# A minibinder on the strand and helices of a methyltransferase

The surface this binder covered was an exposed strand, flanked by helices and loops, on a class I SAM-dependent methyltransferase from Symmachiella. The structures and outcomes here were all computed, by predicting each complex and comparing the interfaces, and none was measured.

Target sequence: MSKVAQRGALIELIRDHFGQPQKGAQIGVCDGKTSEALLGSFGRLELLMIDKWSDQKDCRPAIQNTSRFSSRRQIFSCPTCHPKALELAPTAGLDFVIIDAGHLKNSYFRSMQDWFDKVKLGGLFCGCDYGKSDQPGVIEAVQRWAKKMGRGKADKFHVTKLGHVWWTTRVAE

Starting binder, 66 residues: SEEEEWQKFFLTNFGLLLEDSLQNNPKVVEQALAKVGVTLEELKKADAETKEKWYKEYIKAFAAAR

A model of the two together, with the target as the first chain:
Amino acid sequence: MSKVAQRGALIELIRDHFGQPQKGAQIGVCDGKTSEALLGSFGRLELLMIDKWSDQKDCRPAIQNTSRFSSRRQIFSCPTCHPKALELAPTAGLDFVIIDAGHLKNSYFRSMQDWFDKVKLGGLFCGCDYGKSDQPGVIEAVQRWAKKMGRGKADKFHVTKLGHVWWTTRVAE
Amino acid sequence: SEEEEWQKFFLTNFGLLLEDSLQNNPKVVEQALAKVGVTLEELKKADAETKEKWYKEYIKAFAAAR
Repeated sequence: MSKVAQRGALIELIRDHFGQPQKGAQIGVCDGKTSEALLGSFGRLELLMIDKWSDQKDCRPAIQNTSRFSSRRQIFSCPTCHPKALELAPTAGLDFVIIDAGHLKNSYFRSMQDWFDKVKLGGLFCGCDYGKSDQPGVIEAVQRWAKKMGRGKADKFHVTKLGHVWWTTRVAE
Repeated sequence: SEEEEWQKFFLTNFGLLLEDSLQNNPKVVEQALAKVGVTLEELKKADAETKEKWYKEYIKAFAAAR
């Protein structure tokens, strides 16, 4: 149930910030239901979908759930902070990045650290599971990143009313 | 190593990605094969670097078509 509310919050957030988002990345994909919702909600969106998917049983649903959007999604099976994944997005080339991987504080922080520079100036940087009781490392990771890395680079941090989504925008330094 | 780890995950799921591309976009598969300079049978036997190169050309072909 919380994933449905989280998807709704992500879609509402992106719609509020863009007329027509063109390029985005989802870092951590799982079964692709959120990717499907994003691609279905934004008809011009090209979505980069990065997840390691340790097993075909985990990757197959992501492919199947987004199959009708095959020309607008780029699936790459790789650890999310690996250079092979990072090179798929140019510096400042994405309208948005969604962090949804590595729920432990250090791996969540690493994903924020490595993917922020892919967000264009004025673009949306956001992530999942903020404030969830079974994932306390996410709040710690986001707060640490905002203090350490975000100063002068990201605007104020916000949390959506529903759905446990944190967000900010990339600003000119 | 992280280098070896990416190949493990990519290779694990490559067959699924190839099957999807053949089912949904066979002409784009052929365009990407030509750009890499391999046949489909060579691609299936290729190392992770060649498979990755082909797959990245495959997704680029959709961006160029728009």

The strand ran from Arg73 to Ser77, with Cys59 and Ile63 on one neighbouring helix and Lys84, Glu87 and Leu88 on another. The binder met it mainly with helices 1 and 4. Each mutant was made from the running best and compared with it. Edits and bare position numbers refer to the binder, while three-letter names are target residues unless marked otherwise.

## The tail and the flanks of the strand

The first mutant changed isoleucine 59 to leucine and arginine 66 to glutamate. The isoleucine had rested on Gln74, and the terminal arginine had bonded to Glu46 and the Ser71 backbone. It ranked far lower. Neither replacement kept a steady contact, and the binder shifted. Reversing the charge that faced Glu46 probably hurt.

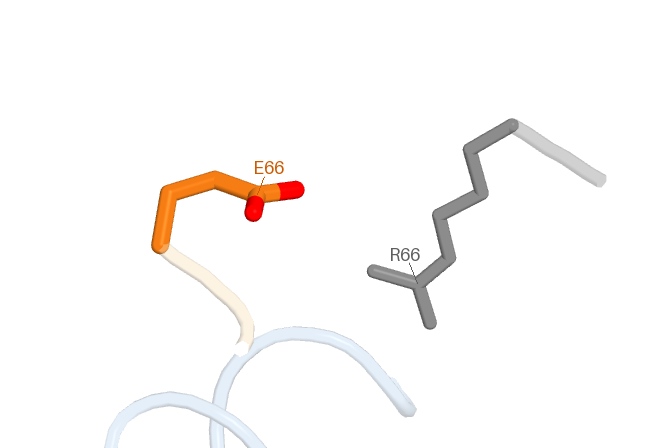
Arginine 66 to glutamate, with the old binder laid onto the new pose, the old side chain gray, the new one orange, and no target residue (blue in other close-ups) near enough to draw. Only one of the repeated predictions is pictured each time, with dashes for its possible hydrogen bonds; some don't hold up in repeat predictions, and the text doesn't count them.

Next came phenylalanine 9 to alanine and glutamate 52 to tyrosine. The phenylalanine had touched Lys52, Ser54 and Pro79, while the glutamate had paired with Lys84 but sat near the like-charged Glu87. This mutant ranked higher and became the running best. The alanine still reached Lys52. The tyrosine lay against Phe76, Lys84, Glu87 and Leu88, hydrogen bonding to Glu87 and the Lys84 backbone. Replacing repulsion with packing and polar bonds plausibly helped, though the two edits could not be separated.

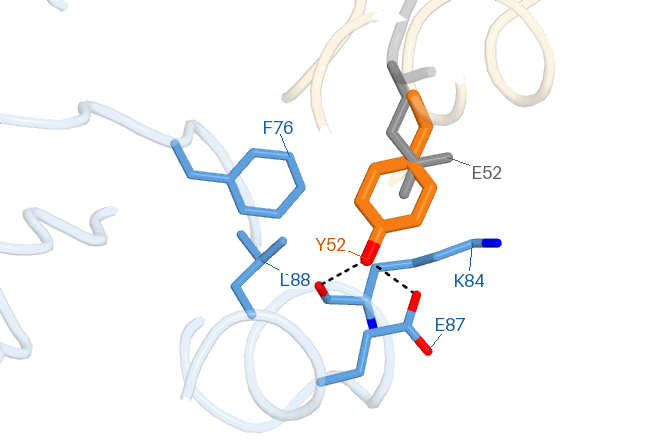
Glutamate 52 to tyrosine, with the target's Phe76, Lys84, Glu87 and Leu88.

## The middle of helix 1

Asparagine 13 to alanine was paired with leucine 17 to glutamate. The asparagine had hydrogen bonded to Ser77 and the Cys59 backbone, and the leucine had nestled among Cys59, Ile63 and Ile75. The mutant ranked far lower. The alanine merely touched Ser77, and the glutamate kept only Ile75, bonding to its backbone. Lost side-chain bonds and a charge in a greasy patch were both likely costs.

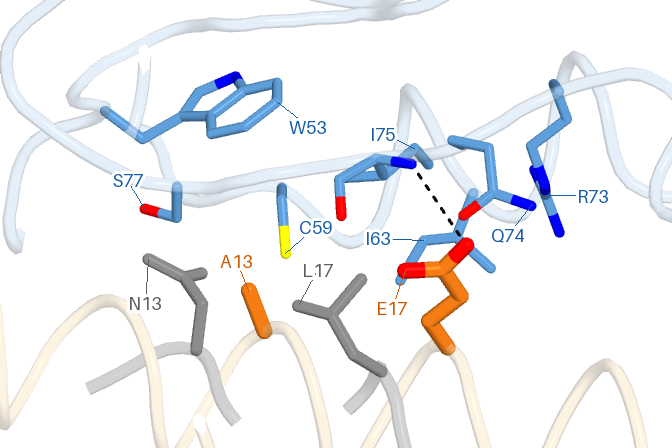
Asparagine 13 to alanine and leucine 17 to glutamate, near the target's Cys59, Ile63, Ile75 and Ser77.

Another mutant combined glutamate 5 to serine with leucine 17 to histidine, replacing a salt bridge partner of Lys52 and the same leucine. It too ranked far lower. The serine hydrogen bonded to Lys52, and the histidine touched only Ile75. A polar ring probably suited this hydrophobic spot poorly.

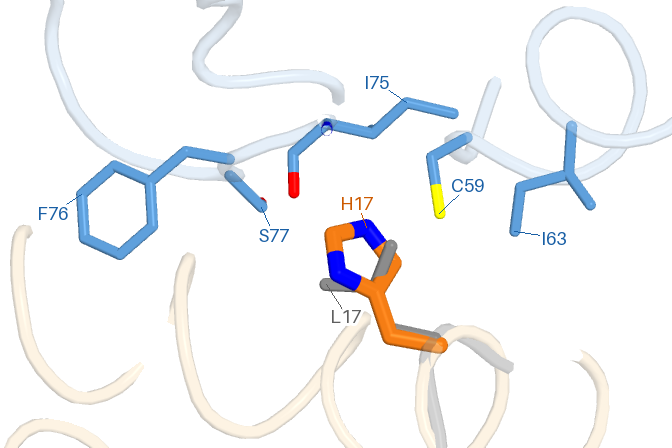
Leucine 17 to histidine, near the target's Cys59, Ile63 and Ile75.

## Around helix 4 and the loops

Glutamate 5 to glutamine came with tyrosine 52 to arginine. The old residues had held Lys52 and the patch around Phe76 and Glu87, respectively. The result ranked lower. Neither new side chain found a steady partner, and the binder moved. Despite the nearby acid, arginine apparently could not stand in for the ring.

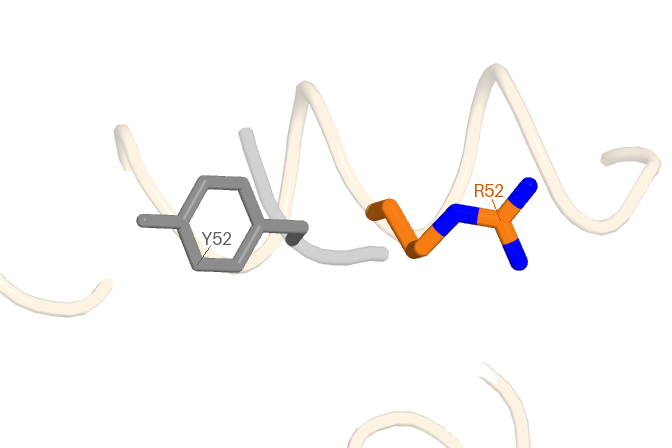
Tyrosine 52 to arginine, with the old binder laid onto the new pose and no target residue near enough to draw.

Phenylalanine 10 to methionine and isoleucine 59 to glutamate altered residues that had leaned on Phe76 and Gln74, respectively. This pair ranked far lower. The methionine lost steady contact, including the backbone bond from position 10 to Ser77, and the glutamate lay against Phe76. A charge seemed a poor substitute for hydrophobic cover there.

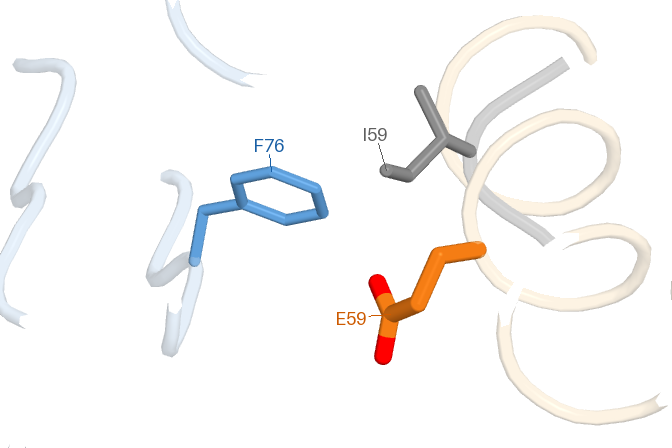
Isoleucine 59 to glutamate beside the target's Phe76, with the old binder laid onto the new pose.

The following mutant carried asparagine 24 to valine and tyrosine 52 to phenylalanine. The asparagine had touched Ser70, and the tyrosine had bonded to Glu87 and the Lys84 backbone. It ranked far lower. The valine just grazed Ser67, while the phenylalanine kept the tyrosine's neighbours but none of its hydrogen bonds. That suggested the hydroxyl mattered, although the valine may have shared the blame.

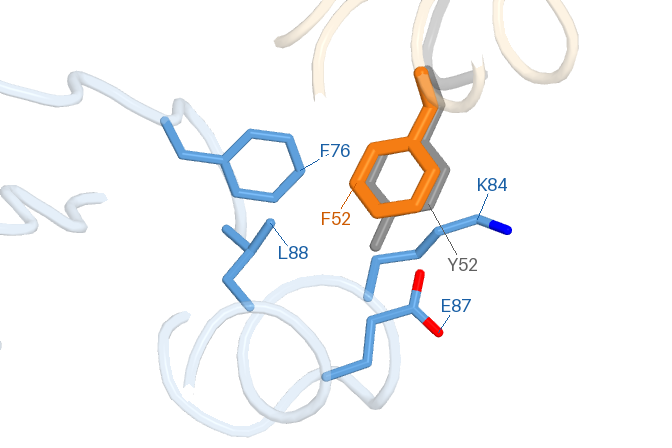
Tyrosine 52 to phenylalanine, with the target's Phe76, Lys84, Glu87 and Leu88.

Asparagine 25 to threonine was tried with arginine 66 to aspartate. The asparagine had brushed Ser70, and the arginine had bonded to the Ser71 backbone. The mutant ranked lower. The threonine made no steady contact, and the aspartate sat near Glu46, where repulsion was a likely penalty.

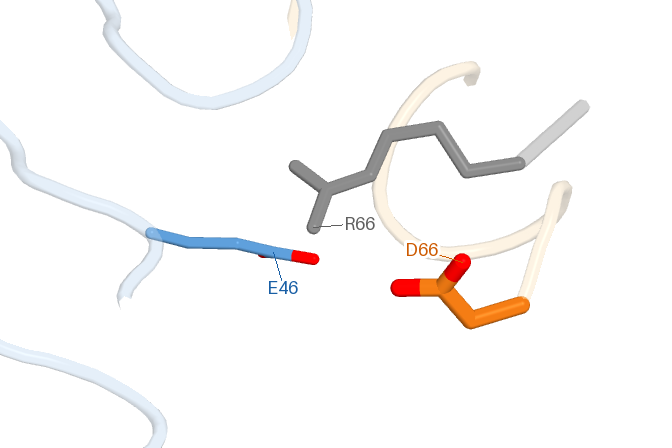
Arginine 66 to aspartate near the target's Glu46, with the old binder laid onto the new pose.

Then came asparagine 25 to histidine and tryptophan 54 to phenylalanine. Only the asparagine had reached the target, lightly, at Ser70. Ranking higher, this mutant became the running best. The histidine hydrogen bonded to Ser70 and lay against Ser70 and Ser71, so a larger polar side chain seemed to suit that loop. The phenylalanine made no steady contact, though an indirect effect remained possible.

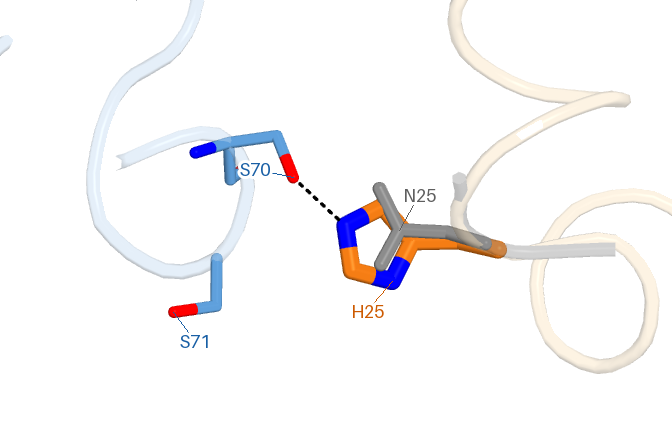
Asparagine 25 to histidine, with the target's Ser70 and Ser71.

## Both sides of the strand

Alanine 9 to phenylalanine was combined with tyrosine 52 to lysine. The alanine had touched Lys52 and bonded through its backbone to Ser77, and the tyrosine had covered Phe76 and Leu88. The mutant ranked far lower. The phenylalanine reached Lys52 and Ser54, but the lysine found no steady partner, and positions 9 and 10 both lost their backbone bonds to Ser77. Crowding and the missing tyrosine could each have contributed.

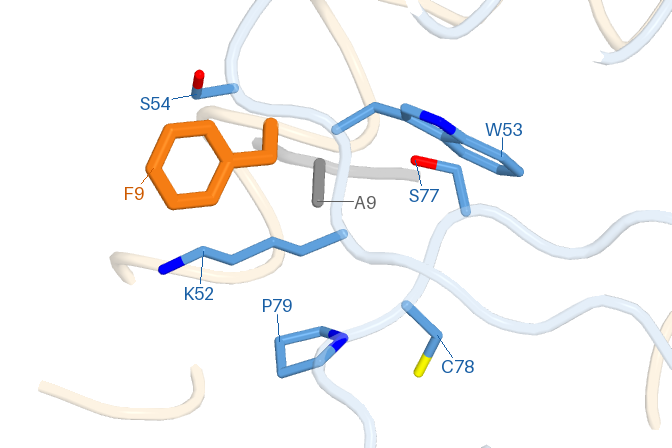
Alanine 9 to phenylalanine, near the target's Lys52, Ser54 and Ser77.

Leucine 17 to isoleucine and isoleucine 59 to leucine exchanged isomers, the first against Cys59, Ile63 and Ile75 and the second against Gln74. This mutant ranked higher and took over as the running best. The new isoleucine touched only Ile75, and the leucine stayed on Gln74, so these contacts did not explain the gain. Helix 1 may have seated better, since the binder's Thr12 gained contacts with Asp55 and Gln56, and its Asn13 traded the Cys59 backbone for that of Trp53. The same leucine edit had appeared in the first mutant, further implicating the tail edit there.

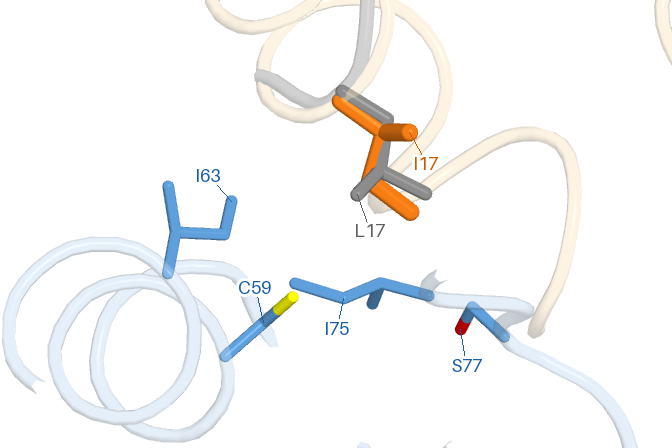
Leucine 17 to isoleucine, near the target's Cys59, Ile63 and Ile75.

Aspartate 20 to isoleucine came with leucine 59 to isoleucine. The aspartate had touched Ile63 and formed a salt bridge with Arg73, and the leucine had rested on Gln74. The pair ranked lower. Ile63 and Gln74 stayed covered, but the bridge went, as did the binder's recent gains at Thr12. Either loss might have mattered.

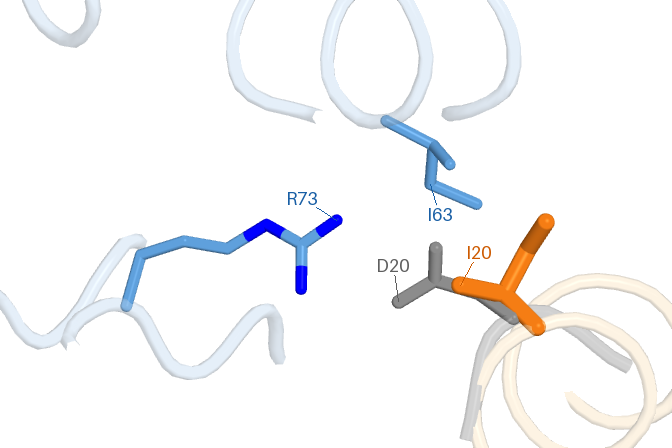
Aspartate 20 to isoleucine, with the target's Ile63 and Arg73.

## The charged rim

In the next mutant, glutamate 5 to methionine accompanied arginine 66 to leucine. By then the glutamate only skimmed Pro79, while the arginine paired with Glu46. It ranked lower. The methionine brushed Lys52, the leucine had no steady partner, and the binder slid, losing backbone bonds to Ser77. The arginine had probably helped fix its position.

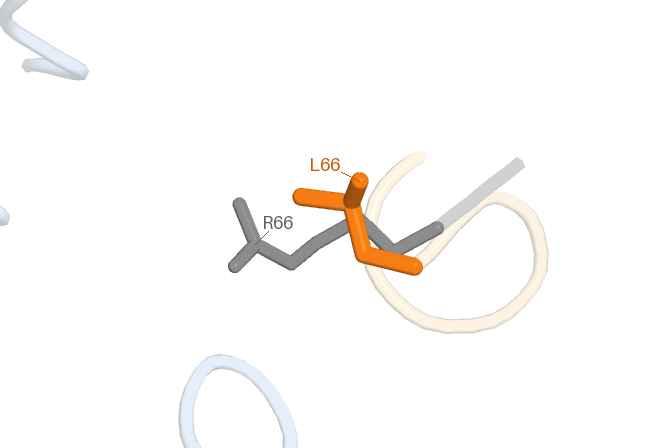
Arginine 66 to leucine, with the old binder laid onto the new pose and no target residue near enough to draw.

Aspartate 20 to tyrosine and lysine 56 to tryptophan replaced the salt bridge partners of Arg73 and Glu87. The mutant ranked about level, and the running best stayed. In a shifted pose, the tyrosine lay across Ile63, Arg73 and Ile75 and bonded to the Ile75 backbone, while the tryptophan met Cys78, His82 and Lys84. New packing apparently offset the lost charge pairs.

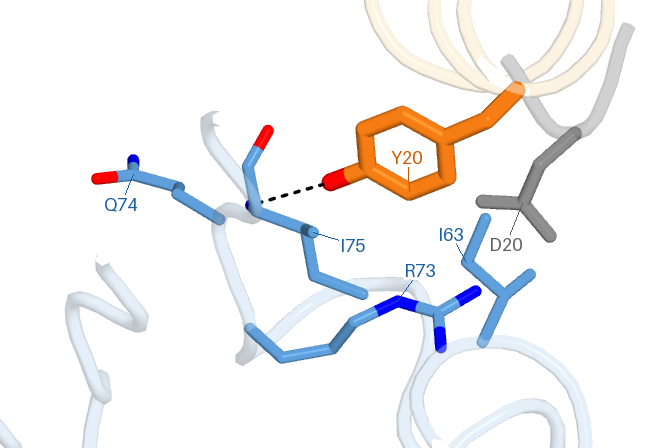
Aspartate 20 to tyrosine, with the target's Ile63, Arg73, Gln74 and Ile75.

## Around the target's Phe76 and Ser77

Asparagine 13 to threonine was joined by tyrosine 52 to glutamate. The asparagine had bonded to Ser77 and the Trp53 backbone, and the tyrosine to Glu87 and the Lys84 backbone. This mutant ranked far lower. The threonine kept the Ser77 bond but missed Trp53. The glutamate paired with Lys84 but again sat near Glu87, probably a poor trade for the ring.

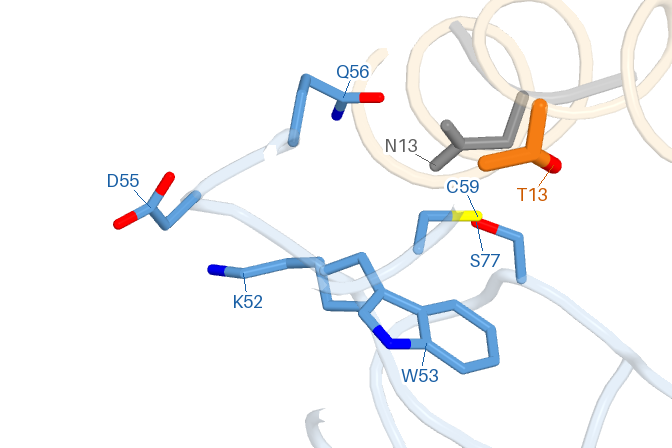
Asparagine 13 to threonine, near the target's Trp53, Cys59 and Ser77.

Asparagine 13 to leucine and leucine 16 to histidine altered that same asparagine and a residue lying along Gln56 and Arg60. The combination ranked lower. The new leucine touched Trp53, Cys59 and Ser77 without hydrogen bonding, and the histidine kept only Arg60. Filling the space at position 13 seemed insufficient without the amide.

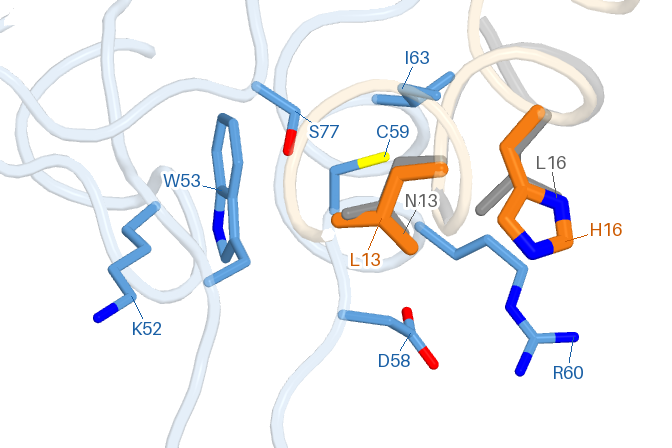
Asparagine 13 to leucine and leucine 16 to histidine, near the target's Trp53, Cys59, Arg60 and Ser77.

Phenylalanine 10 to tyrosine and leucine 59 to phenylalanine enlarged the side chains against Phe76 and Gln74. The mutant ranked lower. Both contacts survived, but position 10 lost its backbone bond to Ser77, and the binder's Tyr55 lost its bond to the Ile75 backbone. Extra bulk may have eased the helices off the strand.

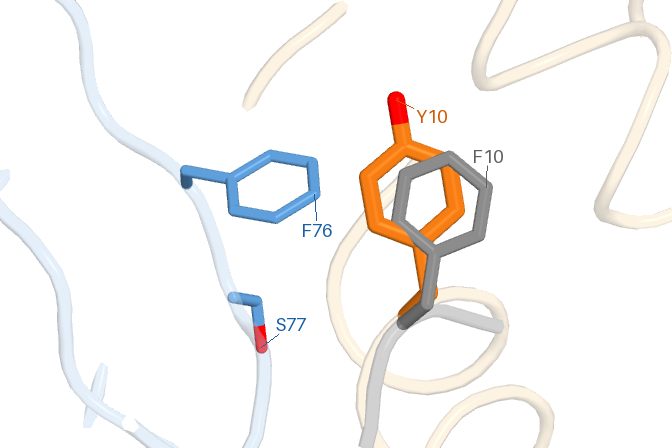
Phenylalanine 10 to tyrosine, with the target's Phe76 and Ser77.

## The edges of the helix 1 contact

Glutamate 5 to leucine was paired with aspartate 20 to glutamate. The first had grazed Pro79, and the second had met Ile63 and Arg73. The ranking was essentially unchanged, and the running best stood. Both replacements repeated the old contacts, including the salt bridge, suggesting that either acid could serve at position 20.

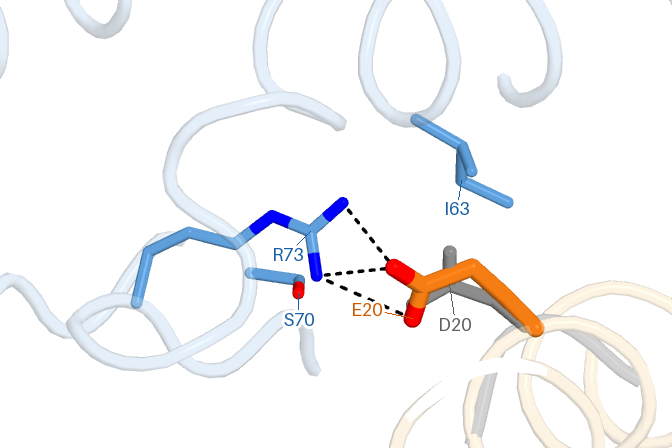
Aspartate 20 to glutamate, with the target's Ile63, Ser70 and Arg73.

## What this surface wanted from a binder

The overall best carried phenylalanine 9 to alanine, leucine 17 to isoleucine, asparagine 25 to histidine, glutamate 52 to tyrosine, tryptophan 54 to phenylalanine and isoleucine 59 to leucine. It ranked far higher than the start, with a confidently predicted interface.

Final sequence: SEEEEWQKAFLTNFGLILEDSLQNHPKVVEQALAKVGVTLEELKKADAETKYKFYKEYLKAFAAAR

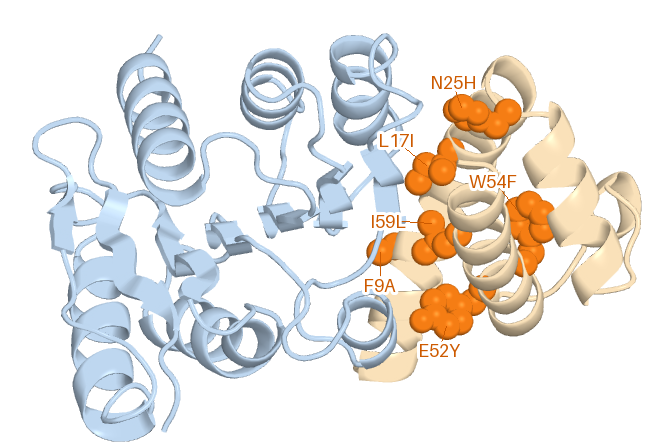
The final complex, with the target pale blue, the binder pale orange and side chains that differ from the start as orange spheres.

Because edits came in pairs, each preference was an inference. The predictions most consistently favored tyrosine at position 52, its ring against Phe76 and Leu88 and its hydroxyl available for hydrogen bonding. On helix 1, they favored a small residue at 9, phenylalanine at 10 against Phe76, asparagine at 13 linking Ser77 to nearby backbone, and an aliphatic side chain at 17 against Ile75. Leucine suited 59, beside Gln74.

Around that core, they favored histidine at 25 by Ser70, arginine at 66 facing Glu46, and an acid at 20 facing Arg73, though tyrosine there was tolerated alongside tryptophan at 56. They disfavored charge or a missing hydroxyl at 52, polar residues at 17, acids at 59 or 66, and bulk that disturbed hydrogen bonds to the strand's backbone.